# Mutating a helical minibinder against a DUF2190 domain-containing protein

A surface that mixes nonpolar side chains with charged and polar ones poses a double problem: a binder must shield the former from water without leaving the latter buried and unpaired. The strands and loops of this site, on a DUF2190 domain-containing protein from Actinomycetes, form such a surface. All structures and binding effects described here are predictions drawn from computer-built interfaces, and none has been measured.

Target sequence: MSNPTFSLGELTRKAGKPVEKFRLVKETEGKIEHAGAEDFPFGVITEAAAPQTGPEDNVLAHGLPEIVRVGTTQRVVNIATDDVITAGAVVYAAADGKVSDQGSIKVGIADRAVKNGLVRVHLFHPSIFAPTAGSPAPTPAEN

Starting minibinder, 69 residues: SEVARRMRIFLKGARAIVADAPPGERRATRRALFDFPVGEGRMMMSPRAVRAFRRRFRRRHRRELGPMN

Predicted starting complex, target first:
């Protein structure tokens, strides 16, 4: 392969709440905030951002941009965690845009063990784990 | 090598995901994970190395992948 191409699936979004780098995010009304453990993440961020609110300077942190790039496609990325995670472990969405080695929503595979509160993750495109049948209707029909 | 080690680590996690998948979704899950790009932002593998790893992966997981036709 003469020119390997890496992911271009970055989108720009306004922060709807203060967001920290290396967090999974969800999209609410076109803006982003940290994803929770029960959220199917929209993507991951590697830069911090905060909304511009109020009539003045208003920025929650000095100099934080309101717009941030969100990685929405498969990628290898550091993500914050409070857990001990080993290489090869399945990684799940957790509270506050973090990840865990336990959960219900698989987001990737750990490339190496956690270091300094960050785990390097082969982050999957969300759709590969979503039910393809779109089985939102649990009414007693077998899909 | 480091590339070979990282691929082995990825395959360990991928196998666990397939084993946990619903029976009707295992084939699709395997194919999606098999096509997952390796080396983004980390290292680039030569086309030959990629082919060798895909052959090894397919051979080791033949019973789980089923007929590829």
């Amino acid at each position: 392969m003469s020119n390997p191409t890496f992911s271009l699936g970055e989108l720009t979004r306004k922060a709807g709440k203060p967001v920290e780098k290396f967090r999974l995010v969800k999209e609410t009304e076109g803006k982003i905030e940290h994803a929770g453990a029960e959220d199917f993440p929209f993507g991951v961020i590697t830069e911090a951002a905060a909304p511009q609110t109020g009539p003045e300077d208003n920025v929650l942190a000095h100099g934080l941009p309101e717009i941030v790039r969100v990685g929405t496609t498969q990628r290898v990325v550091n993500i914050a965690t409070d857990d001990v995670i080993t290489a090869g472990a399945v990684v799940y969405a957790a509270a506050d845009g973090k990840v865990s080695d336990q959960g219900s929503i698989k987001v990737g595979i750990a490339d190496r063990a956690v270091k300094n509160g960050l785990v390097r993750v082969h982050l999957f495109h969300p759709s590969i784990f979503a039910p393809t049948a779109g089985s939102p209707a649990p009414t007693p029909a077998e899909n | 090598s480091e590339v070979a080690r990282r691929m082995r680590i990825f395959l360990k996690g991928a196998r666990a995901i397939v084993a946990d998948a619903p029976p009707g979704e295992r084939r699709a899950t395997r194919r999606a994970l098999f096509d997952f790009p390796v080396g983004e932002g980390r290292m680039m593998m030569s086309p030959r190395a990629v082919r060798a790893f895909r052959r090894r992966f397919r051979r080791r997981h033949r019973r789980e992948l089923g007929p590829m036709n």

Helix 1 of the binder initially sets I9, F10 and I17 against target residues including A87, V90, I109 and F124, flanked by salt bridges from R6 to target D111 and from D20 to target K106. Helix 2 reaches target Q74, V76, F124 and I128. Each step mutates the binder and is compared with the parent sequence, the best design up to that point.

## 1. Position 32

With A to F at position 32, the modelled interaction gets weaker. The parent's alanine, on helix 2, rests its methyl group against target I128, whereas the variant cannot be placed reliably on the target. An aromatic ring may need more room than this spot offers. The starting design remains the parent sequence.

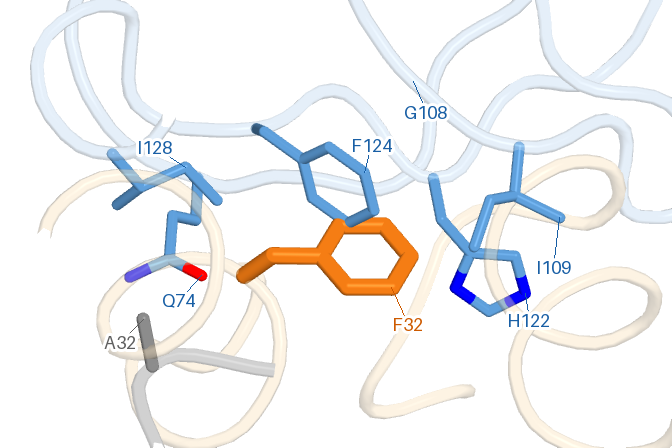
A to F at position 32, overlaid on the parent's pose near target F124 and I128, with the old side chain grey, the new one orange and target residues blue. In every panel, a dashed line is a polar contact in that particular model; the description keeps to bonds found in a majority of the models.

## 2. Positions 12, 32 and 42

Combining K to H at position 12, A to L at position 32 and R to Q at position 42 makes the modelled interface deteriorate. In the parent, K12 grazes target G88, A32 meets target I128 and R42 has no lasting partner. The variant's binding mode is uncertain. Leucine's bulk or the loss of two positive charges could be responsible, and all three mutations are dropped.

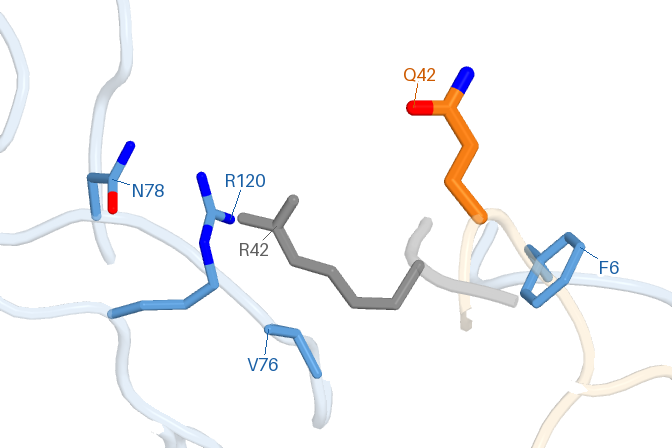
R to Q at position 42, overlaid on the parent's pose, with target F6, V76, N78 and R120.

## 3. Positions 25 and 32

E to H at position 25, together with A to M at position 32, gives a weaker modelled interaction. E25 has no persistent target contact, so only the methionine replaces an interface residue. Although flexible, it is much longer than the alanine beside target I128. No dependable arrangement emerges to distinguish the two effects, and the parent sequence stands.

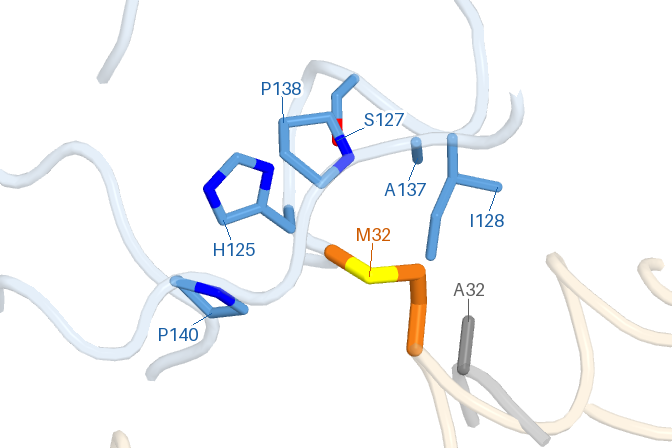
A to M at position 32, with target H125, S127 and I128.

## 4. Position 25

The modelled interface deteriorates on mutating E to V at position 25, and the complex becomes poorly defined. Contacts do not explain this, since the glutamate had no stable partner on the target. Valine branches close to the backbone and suits helices less well, so helix 2 itself may suffer. E25 is retained.

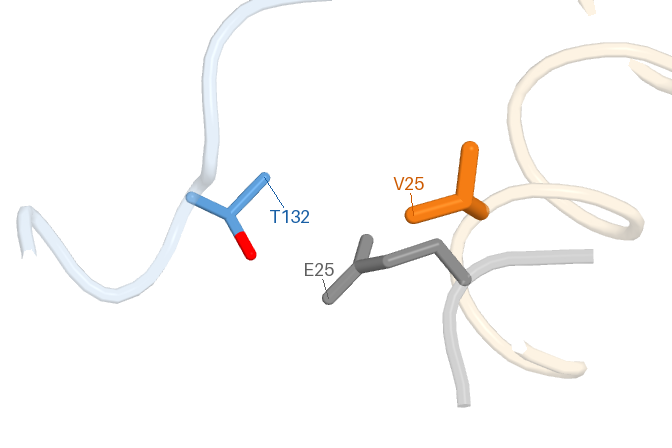
E to V at position 25, overlaid on the parent's pose, with target T132.

## 5. Positions 10, 32 and 33

F to Y at position 10, A to R at position 32 and L to E at position 33 together weaken the modelled interaction. Originally F10 lies against target I109, H122 and F124, A32 against target I128, and L33 against target F124. The variant finds no convincing placement. Putting two charges against nonpolar residues is a plausible cause, because charged groups are costly to remove from water, but no mutation is isolated. The set is discarded.

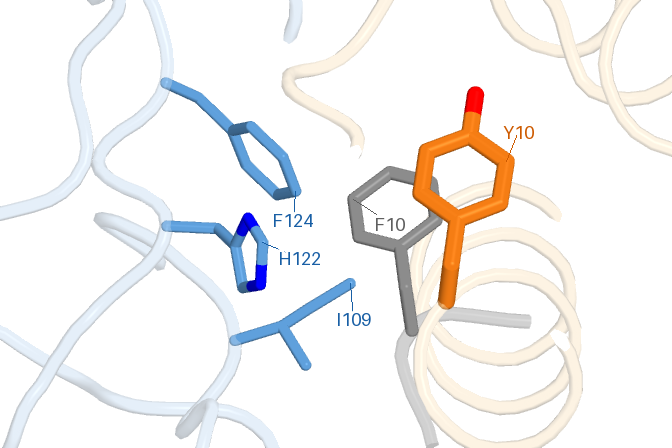
F to Y at position 10, overlaid on the parent's pose, with target I109, H122 and F124.

## 6. Position 50

After V to F at position 50, the modelled interaction gets stronger. Neither side chain on helix 3 keeps contact with the target, yet the binder shifts, and its R6 trades the salt bridge with target D111 for packing against target H122. The benefit appears indirect, perhaps arising from how the helices sit together. This variant becomes the parent sequence.

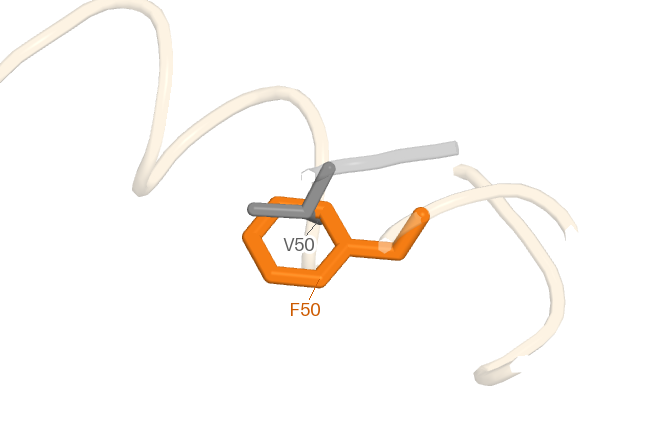
V to F at position 50, with the old binder overlaid on the new pose and no target residue near enough to draw.

## 7. Positions 7 and 39

The modelled interface improves with M to I at position 7 and G to S at position 39. Residue 7 stays out of steady contact, and serine brushes target Q74 just as glycine did, so the contacts offer no explanation. Replacing flexible glycine might steady helix 2, although the gain belongs to the pair. Both mutations are carried forward.

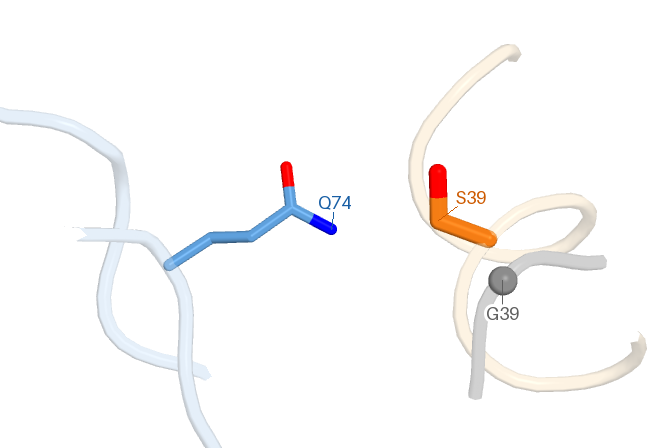
G to S at position 39, with target Q74.

## 8. Position 35

Mutating D to N at position 35 strengthens the modelled interaction. The mutation removes a negative charge from helix 2 while preserving shape. Neither residue engages the target consistently, but the backbone of neighbouring binder F36 gains a hydrogen bond to target Q74, suggesting that the helix settles more favourably. N35 joins the parent sequence.

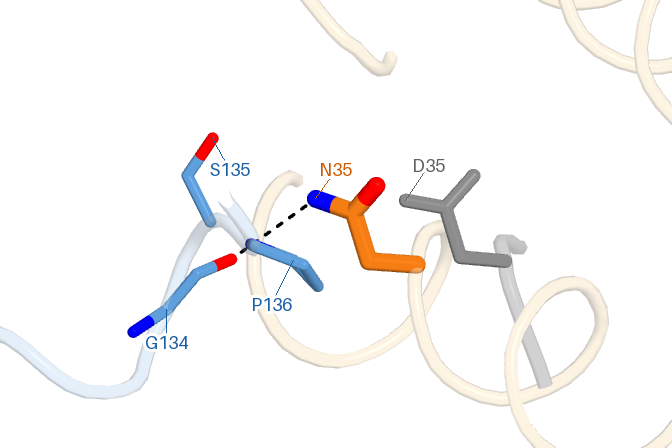
D to N at position 35, with target G134, S135 and P136.

## 9. Positions 32 and 68

With A to P at position 32 and M to L at position 68, the modelled interface deteriorates sharply and no reliable complex forms. A32 now only skims target I128 in the parent, and M68 lies in a loop without a regular partner. Proline lacks the amide hydrogen needed for helical hydrogen bonding, which makes distortion of helix 2 the likelier explanation. Neither mutation is kept.

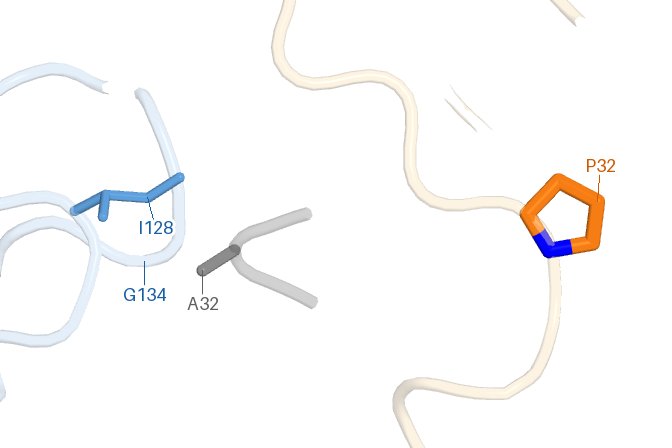
A to P at position 32, overlaid on the parent's pose, with target I128 and G134.

## 10. Position 40

E to K at position 40 leaves the modelled interaction weaker. The glutamate on helix 2 hydrogen-bonds to target H122, while lysine loses that bond and merely grazes target V76. Helix 1 also rearranges its contacts: R6 regains target D111 but nears the like-charged target R112, G13 bonds to the target G88 backbone, and E2 and R5 lose polar links. Lysine cannot accept a hydrogen bond as a carboxylate can, which may account for the net loss. E40 stays.

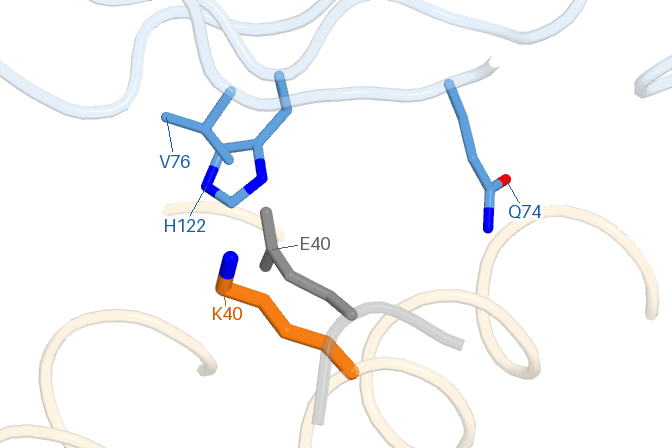
E to K at position 40, with target Q74, V76 and H122.

## 11. Positions 10 and 31

The modelled interaction gets much weaker with F to N at position 10 and R to K at position 31. The F10 ring covers target I109, H122 and F124, whereas R31 has no enduring contact and its replacement keeps the charge. The variant's position on the target is unresolved. A small polar amide probably covers this largely nonpolar patch poorly, though it is not tested alone. The parent sequence is unchanged.

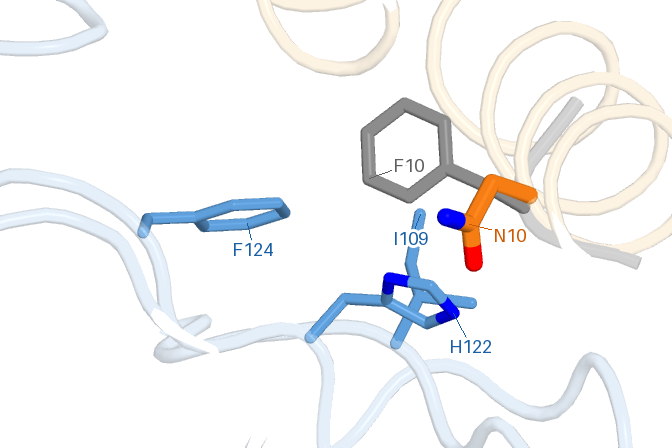
F to N at position 10, overlaid on the parent's pose, with target I109, H122 and F124.

## 12. Positions 6, 10 and 32

R to M at position 6, F to L at position 10 and A to I at position 32 cause a large deterioration of the modelled interface. M6 preserves the contact with target H122, L10 keeps target I109 and H122 but loses F124, and I32 reaches target I128 and F129. The binder moves, separating its I9 from target A87, its L33 from target F124 and its E40 from the hydrogen bond with target H122. Extra local contact apparently fails to repay losses across both helices, and the variant is set aside.

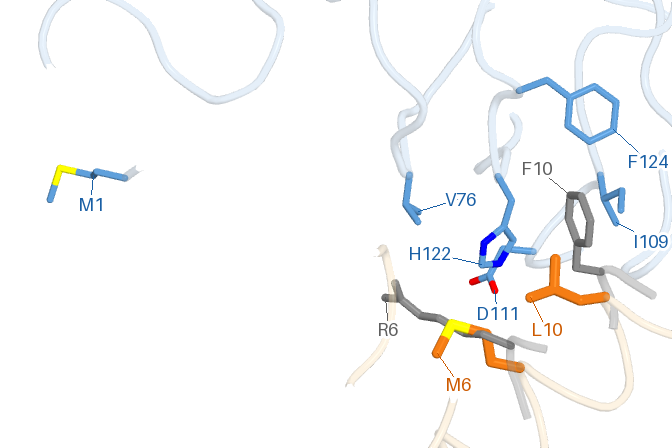
F to L at position 10 and R to M at position 6, with target I109, D111, H122 and F124.

## 13. Positions 32, 54 and 68

A far weaker modelled interaction follows A to S at position 32, R to Q at position 54 and M to E at position 68. Serine skims target I128 as alanine did, Q54 gives up a marginal contact with target E142, and residue 68 remains unengaged. Binder F36, however, loses both its backbone hydrogen bond to target Q74 and its contact with target F124. Helix 2 seems less well seated, though the responsible mutation is unclear. None is adopted.

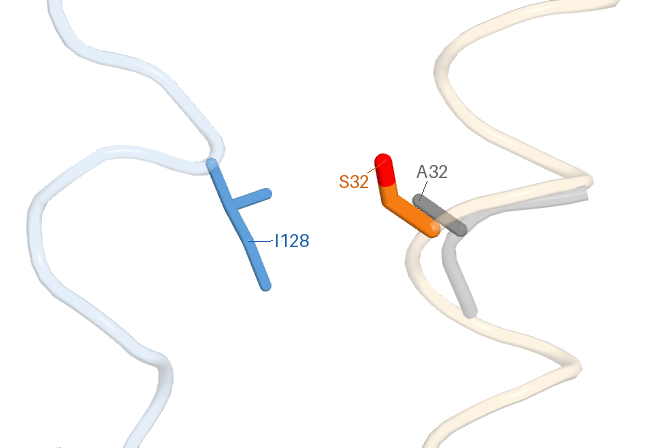
A to S at position 32 beside target I128, with the old binder overlaid on the new pose.

## 14. Positions 5, 37 and 49

With R to E at position 5, P to F at position 37 and A to N at position 49, the modelled interface improves greatly. R5 had a salt bridge and hydrogen bond with target D111 while lying near the like-charged target R112; E5 has no lasting contact. F37 lightly meets target H122, which the proline did not, and residue 49 stays off the interface.

As the binder shifts, its R6 takes over the D111 salt bridge, moving away from target R120 and towards R112. Binder K12 settles against target G88, and binder E2 leaves both D111 and R112. Removing proline may regularise helix 2, but the charge rearrangement could matter too. All three mutations enter the parent sequence.

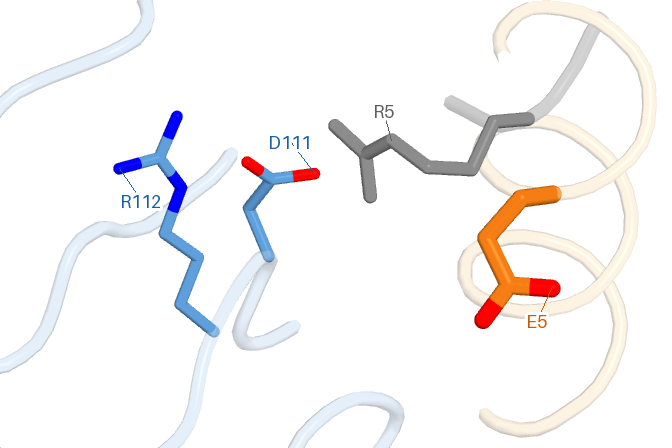
R to E at position 5, with target D111 and R112.

## 15. Positions 20, 40 and 54

D to E at position 20, E to N at position 40 and R to K at position 54 make the modelled interaction much weaker. E20 keeps the salt bridge to target K106 but loses the accompanying packing. The shorter, neutral N40 bonds to target Q74, abandoning the glutamate's contacts with target V76 and H122. Residue 54 is unengaged either way. As in step 10, losing the H122 hydrogen bond accompanies a decline, though here the cause may be shared. The parent sequence is retained.

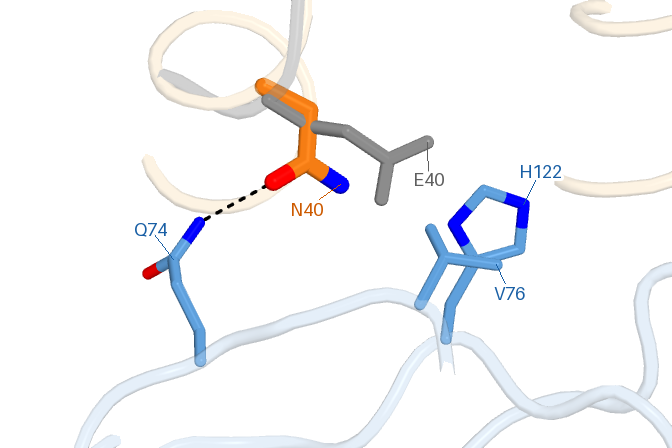
E to N at position 40, with target Q74, V76 and H122.

## 16. Position 10

F to Y at position 10 leaves the modelled interface about as good as before. Phenylalanine now contacts only target I109, while tyrosine also reaches target H122. The added hydroxyl is tolerated without evident benefit, hinting that the other mutations drove the decline in step 5, albeit in a different parent. F10 remains.

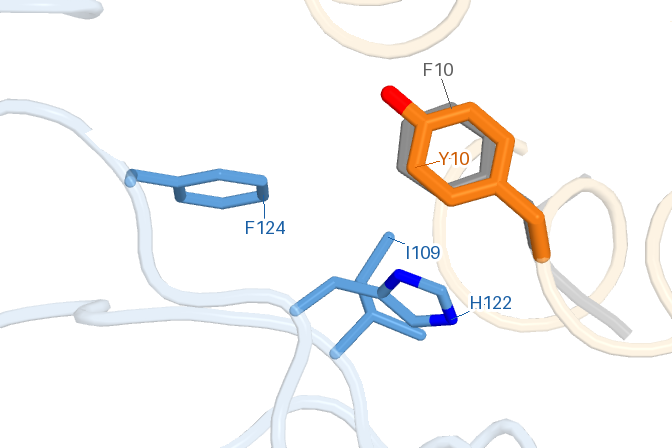
F to Y at position 10, with target I109, H122 and F124.

## 17. Positions 9, 31 and 42

The modelled interface deteriorates markedly with I to L at position 9, R to P at position 31 and R to M at position 42. Leucine keeps target A87 but exchanges target D111 for G88. Residues 31 and 42 have no steady partners before or after, yet the binder shifts and its A32 and L33 both leave target F129. A proline just before them could bend helix 2, although the altered shape at position 9 may contribute. The mutations are not kept.

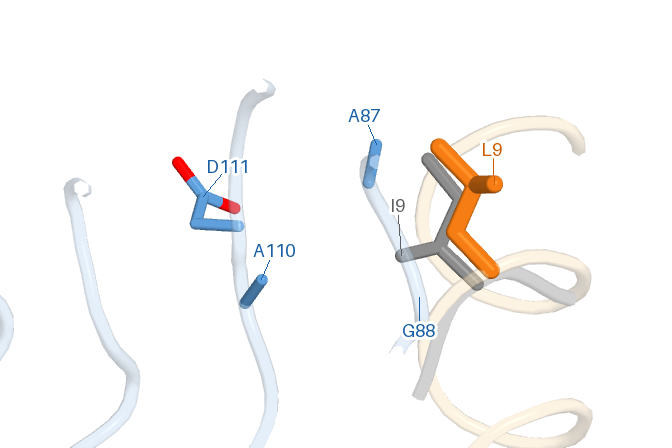
I to L at position 9, with target A87, G88, A110 and D111.

## The resulting design and the target's preferences

The best design comes from step 14, and its predicted interaction is far stronger than that of the starting design. It carries E5, I7, N35, F37, S39, N49 and F50, and its interface is modelled with confidence.

Final sequence: SEVAERIRIFLKGARAIVADAPPGERRATRRALFNFFVSEGRMMMSPRNFRAFRRRFRRRHRRELGPMN

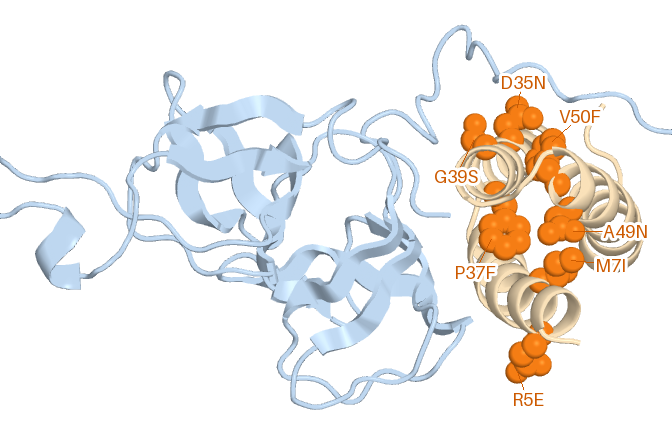
The final complex, with the target pale blue, the binder pale orange and side chains that differ from the start shown as orange spheres.

The predictions favour a nonpolar core shared between two binder helices. On helix 1, I9 meets target A87, an aromatic F or Y at position 10 covers target I109, and I17 spans target V90, I109, F124 and F129. On helix 2, A32 and L33 meet the target's F124, I128 and F129 patch, F36 lies across target Q74, H122, L123, F124 and I128, and M44 covers target V76. Several of these residues are never varied, so their roles rest on contacts alone.

Around this core, the models favour an acidic E40 hydrogen-bonded to target H122, D20 paired with target K106, and R6 paired with target D111. Binder G13 allows a close backbone hydrogen bond to target G88.

The predictions disfavour lysine at position 40 and, on evidence from combined mutations, proline in helix 2, charges at positions 32 and 33, and non-aromatic residues at position 10. Every variant replacing A32 fares worse, though only phenylalanine is tested alone. The accepted mutations lie mostly outside the direct contacts, suggesting that this target is best served by preserving the core and adjusting the helices that present it.